Designing a Nanobody Against a Cannabis TF-B3 Domain Protein

The target is a TF-B3 domain-containing protein from Cannabis sativa: MMTNNINKVSDKVRKATMERAKELTSGSELDFPTFLKSMNPSNITEGFWLALPNDFCTKNLSKKDEIITLKDKRGNEYEAKYLAESRTLSNGWKSFARDHYLNDGDVLCFRLIQPLVFEGKNNESEINEGLS

The starting nanobody, numbered sequentially along its chain, is: QVQLVESGGGLVQVGGSLRLSCVVSGSSFRGNTVGWYRQAPGKRREMVADINWLDYPTYAGSVKGRFTISRDNAKKTSYLQMNNVKPEDTGVYYCRLLSFEDYWGQGTQVTVSS

All structures and outcomes here are computed, and none has been tested by experiment.

The binder's G31, in CDR1, grazes target residues L30 to P33, while W53, in CDR2, rests on target F32, P33, L112 and Q114. What happens with G31I and W53Y? The pair is predicted to destabilize the complex, so the starting design remains the current lead. The candidate cannot be placed reliably on the target. Isoleucine may crowd a close backbone approach, or tyrosine may cover the largely hydrophobic patch less well.

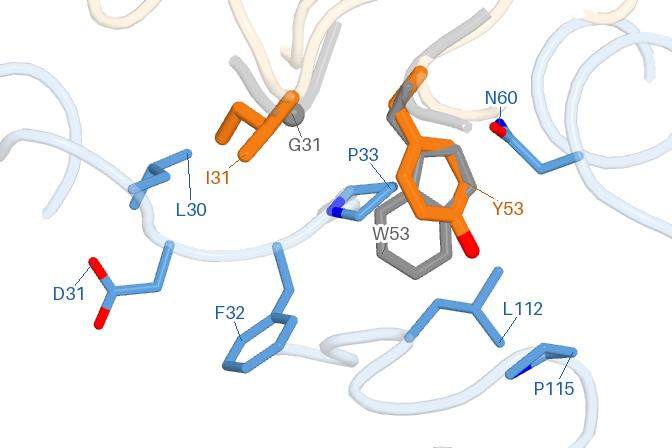
G31I and W53Y are shown near target L30 to P33, L112 and P115, with old side chains gray, new ones orange and target residues blue. Each close-up shows one of several predicted models, with close polar atoms joined by dashes; some don't hold up in repeat predictions, and the text doesn't count them.

The binder's T33, in CDR1, and L98, in CDR3, both lie against target K59. How do T33V and L98W fare? They are computed to be favorable, and both enter the current lead. The new residues still touch K59, and binder G31 gains a backbone hydrogen bond with target D31, although the salt bridges from binder R96 to target D55 and binder E101 to target K22 disappear. Valine and tryptophan may better suit the lysine's nonpolar stem.

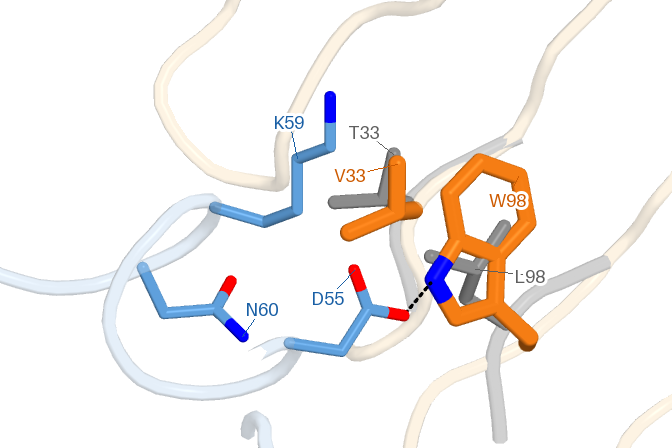
T33V and L98W are shown with target D55, K59 and N60.

The binder's T58, in CDR2, and E101, in CDR3, now make no lasting contact, while F100 lies on target T25, L30, T34 and L36. What do T58D, F100W and E101D do? They are predicted to be tolerated, with little net change, and are not kept. D58 forms a salt bridge with target K59 and D101 with target K22, and W100 extends to K22 and F35. The loss of binder G31's hydrogen bond to target D31 may offset these gains.

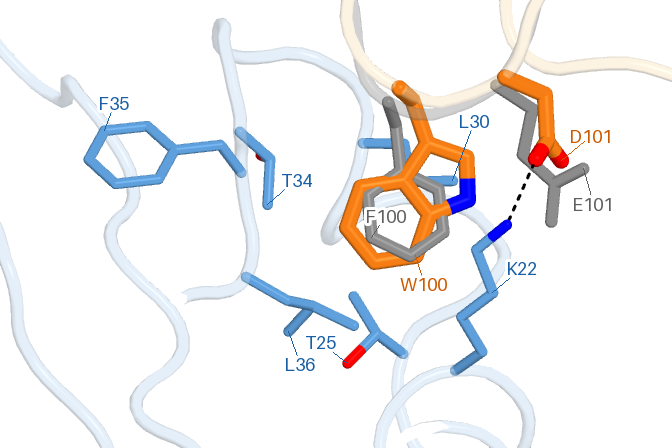
F100W and E101D are shown with target K22, T25, L30 and T34 to L36.

Suppose F100W, at that same patch, comes with N32F and S99P, where binder N32 has no regular partner and S99 skims target T34 and N60? This candidate is predicted to boost binding greatly and becomes the current lead. W100 covers target K22, T25, L30, T34, F35 and L36, and its backbone hydrogen bonds to K22. Binder E101 regains its salt bridge to K22, binder R30 meets target D31, and binder G31 shifts its hydrogen bond to target L30. The binder's F32 and P99 make little contact but may shape the loops so that the broad indole ring sits well; no substitution can be credited alone.

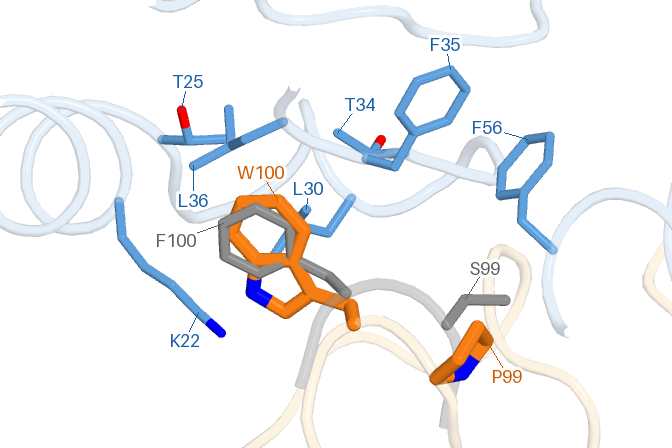
F100W and S99P are shown with target K22, T25, L30, T34 to L36 and F56.

The binder's R30 lies against target D31 and hydrogen bonds to its backbone, L54 touches target P115, and E101 pairs with target K22. What follows from R30G, L54Y and E101D? The combination is predicted to be severely damaging and is dropped. No dependable binding arrangement emerges. Since D101 reached K22 earlier, the likelier causes are the missing arginine or the bulkier ring beside P115.

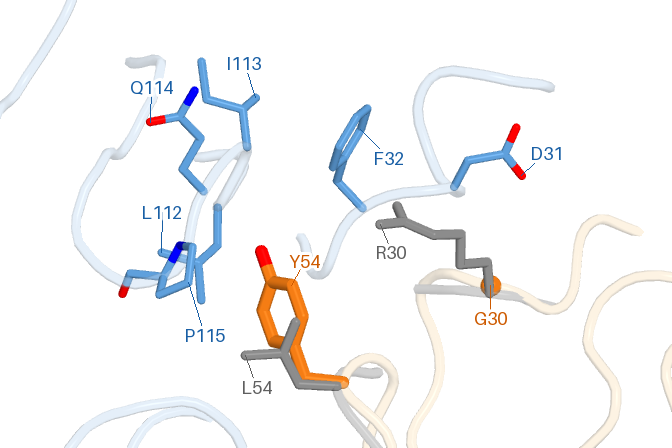
R30G and L54Y, overlaid on the earlier design's pose, are shown with target D31, F32 and L112 to P115.

In CDR1, binder S28 hydrogen bonds to target L30 and D31, R30 holds target D31, and G31 bonds backbone to backbone with target L30. How does the loop respond to S28G, R30K and G31L? Binding is predicted to diminish sharply, and the current lead stays. The candidate's position on the target is uncertain. Glycine removes serine's hydroxyl, lysine offers fewer hydrogen bonding options than arginine, and leucine may keep the backbones apart.

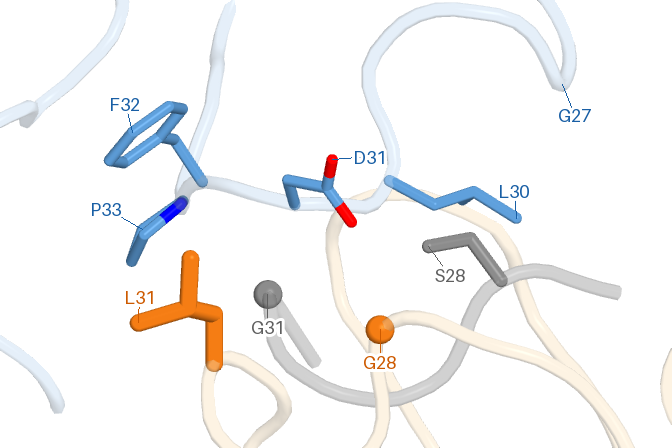
S28G and G31L are shown with target G27 and L30 to P33.

The binder's V33 and D50 both press against target K59, and D50 also forms a salt bridge with it. What is the effect of V33G and D50N? They are computed to be highly unfavorable and are discarded. The model finds no convincing complex, plausibly because the lysine loses both nonpolar cover for its stem and a negative partner for its tip.

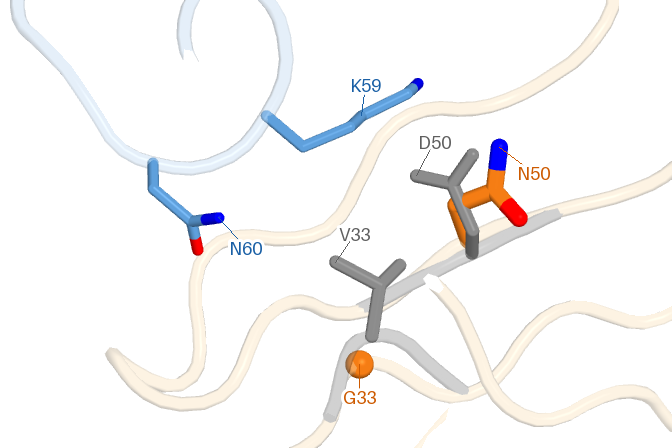
V33G and D50N, overlaid on the earlier design's pose, are shown with target K59 and N60.

Binder T58 brushes target K59, P99 brushes target F56, and W100 spans the patch formed by target K22, T25, L30 and T34 to L36. Where do T58D, P99V and W100F lead? They are predicted to destabilize the complex strongly and are not adopted. D58 pairs with K59, V99 touches T34 and binder F32 reaches target L30, but F100 keeps only K22, T25 and L36, without the hydrogen bond, and binder R30 stops resting on target D31. The smaller ring, perhaps with a loop loosened by losing proline, seems to cost more than the salt bridge supplies.

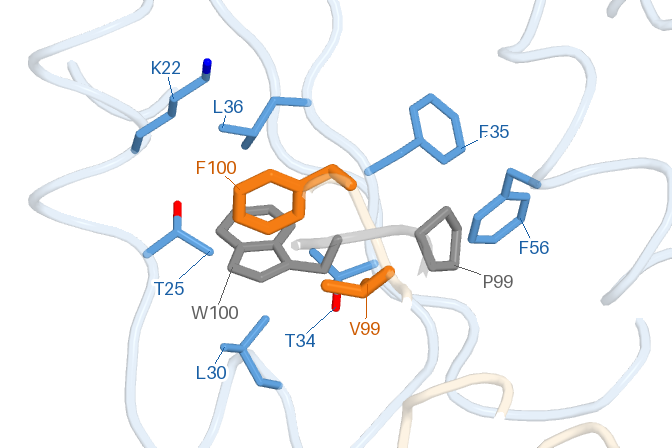
P99V and W100F are shown with target K22, T25, L30, T34 to L36 and F56.

What about S28G and G31D, given that binder S28 hydrogen bonds to target L30 and D31, and G31 to the backbone of L30? This pair is predicted to be very damaging, leaving the current lead in place. No trustworthy docking results. The serine's hydroxyl is gone, and the aspartate may both crowd the backbone contact and repel target D31.

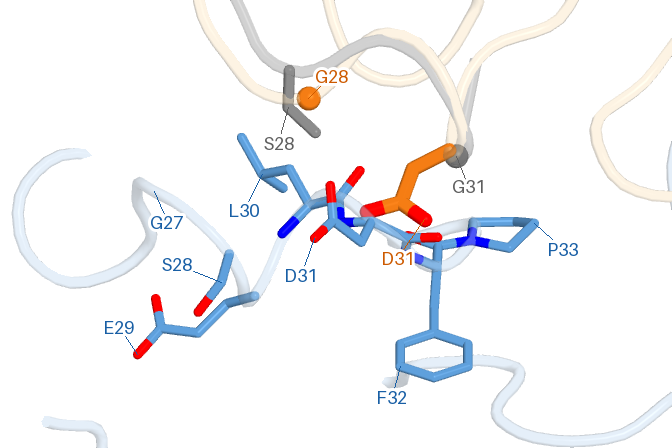
S28G and G31D, overlaid on the earlier design's pose, are shown with target G27 to P33.

Binder G31 bonds to target L30, W100 fills the patch around target L36, and E101 pairs with target K22. How do G31T, W100V and E101Y compare? They are predicted to diminish binding drastically and are rejected. The interface is no longer well defined. Any of them could be responsible, since threonine adds bulk near the target's backbone, valine covers far less than tryptophan, and tyrosine lacks a charge to offer K22.

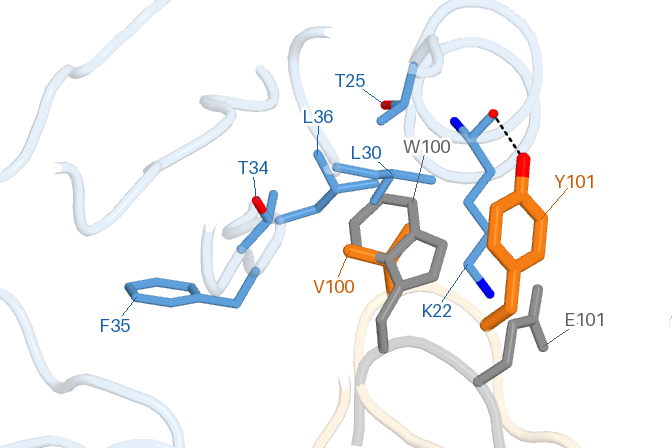
W100V and E101Y are shown with target K22, T25, L30 and T34 to L36.

The binder's R30 and G31 hydrogen bond to the backbone at target D31 and L30, respectively. What comes of R30Y and G31S? The result is computed to be strongly unfavorable, so neither is retained. The candidate has no clear placement. Even serine may be too large at position 31, though losing the arginine beside acidic D31 could also explain it.

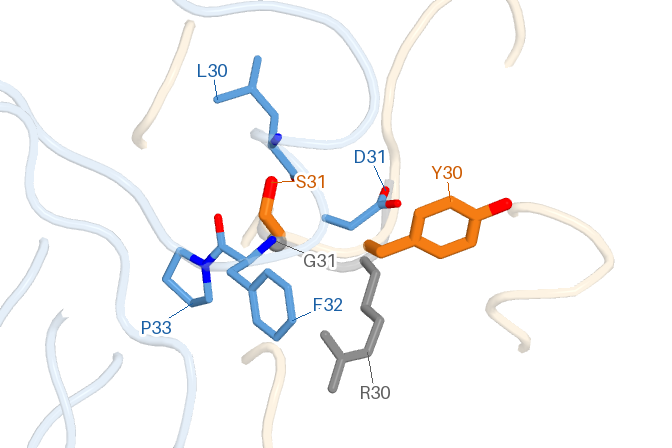
R30Y and G31S, overlaid on the earlier design's pose, are shown with target L30 to P33.

Binder V33 touches target K59, W98 lies on target D55 and K59, and W100 covers the patch around target L36. What if V33T, W98L and W100F restore the starting residues? The reversal is predicted to destabilize the complex severely and is set aside. Its binding mode is unresolved. The binder's F32 and P99 are still present, so they appear insufficient without the larger or less polar side chains at the interface.

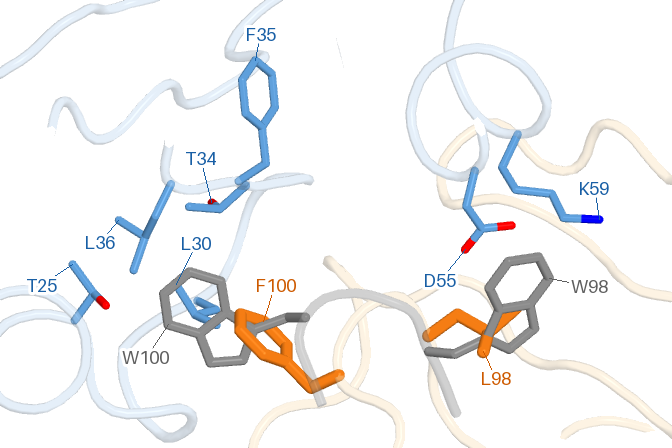
W98L and W100F are shown with target T25, L30, T34 to L36, D55 and K59.

Binder G31 bonds to the backbone of target L30, and P99 only grazes target F56. How are G31R and P99I received? They are computed to be deeply unfavorable, and the current lead is unchanged. The model cannot settle on a complex. Arginine might seem a partner for target D31, but it may not fit here, and isoleucine gives up proline's restraint on CDR3.

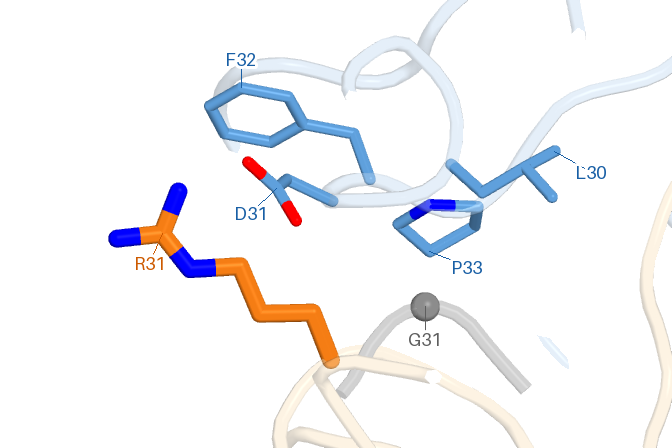
G31R is shown with target L30 to P33.

Binder T58 makes glancing contact with target K59, and E101 forms a salt bridge with target K22. What do T58D and E101D do by themselves? They are predicted to be advantageous, and both join the current lead. D58 adds a salt bridge to K59 while D101 preserves the one to K22. Binder G31 also bonds to target D31, and W53 reaches target I113. The added charge pairing is a plausible reason, though the substitutions are not tested separately.

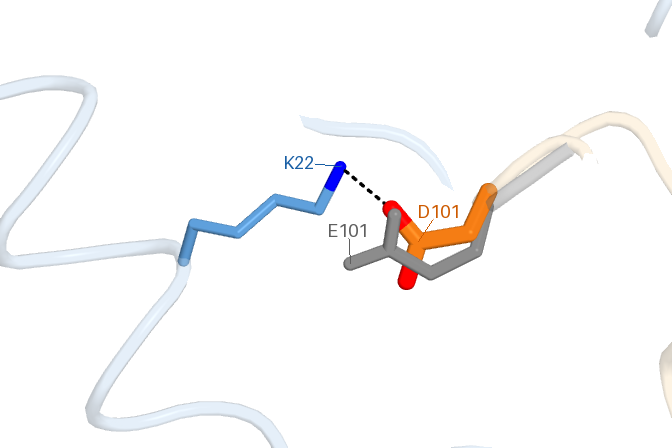
E101D is shown with target K22.

The binder's F32 skims target L30, while D50 both lies against target K59 and pairs with its charge. What results from F32Y and D50E? Binding is predicted to diminish, so the pair is not kept. Y32 still makes little contact. E50 keeps the salt bridge but loses the packing, binder D58 loses its bridge to K59, and binder G31 its bond to target D31. The longer glutamate may disturb the arrangement around the lysine.

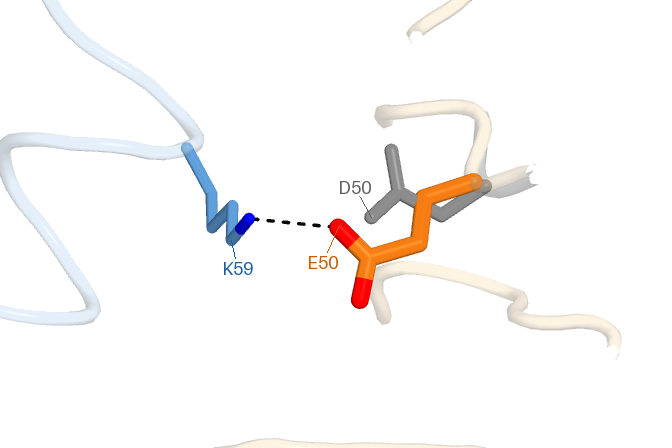
D50E is shown with target K59.

Binder F29 has no consistent contact, R30 lies on target D31 and F32, and G31 bonds to the backbone of target L30 and D31. What do F29Y, R30M and G31K bring? They are predicted to be highly damaging and are left out. No credible arrangement is found. Methionine cannot reproduce arginine's hydrogen bonding, and lysine may obstruct the backbone pairing.

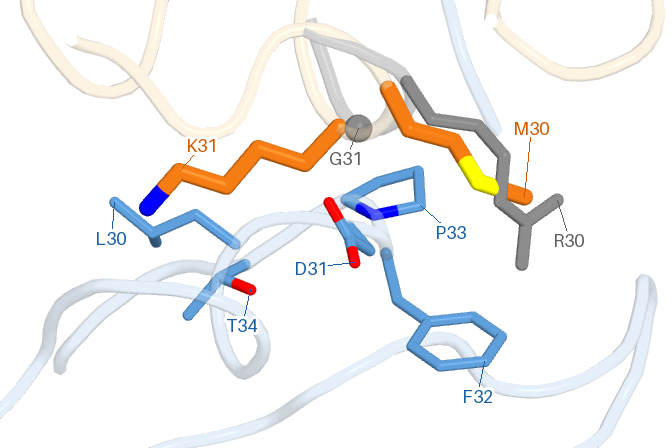
R30M and G31K, overlaid on the earlier design's pose, are shown with target L30 to T34.

The best design carries N32F, T33V, T58D, L98W, S99P, F100W and E101D. It has a confidently modelled interface and is predicted to bind far better than the start: QVQLVESGGGLVQVGGSLRLSCVVSGSSFRGFVVGWYRQAPGKRREMVADINWLDYPDYAGSVKGRFTISRDNAKKTSYLQMNNVKPEDTGVYYCRLWPWDDYWGQGTQVTVSS

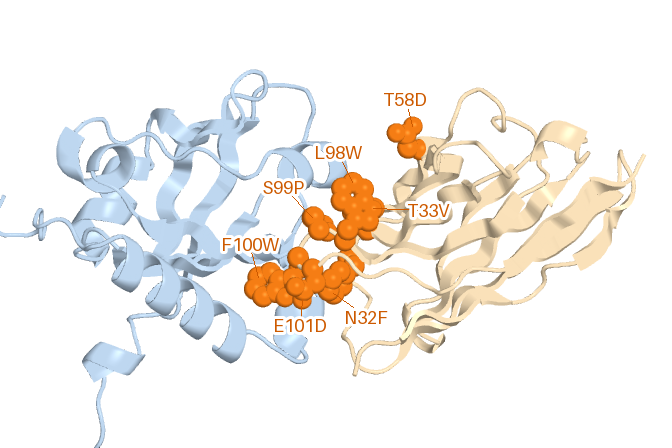
The whole final complex is shown with the target pale blue, the binder pale orange and side chains that differ from the start as orange spheres.

The predictions favor a binder that surrounds target K59 with nonpolar V33 and W98 and short acidic D50 and D58, while N52 hydrogen bonds to its backbone. They favor tryptophan at binder position 100 for the patch around target L30 and L36, with proline before it and an acid after it for target K22. Binder W53 and L54 cover the surface around target P33 and L112 to P115. In CDR1, the predictions favor keeping S28, R30 and G31 to hydrogen bond with target L30 and D31.

They disfavor shrinking residue 100, neutralizing or lengthening D50, and adding any side chain at position 31. Every candidate that replaced G31 lost its reliable placement, although each also carried other substitutions, so these preferences are inferences from combinations.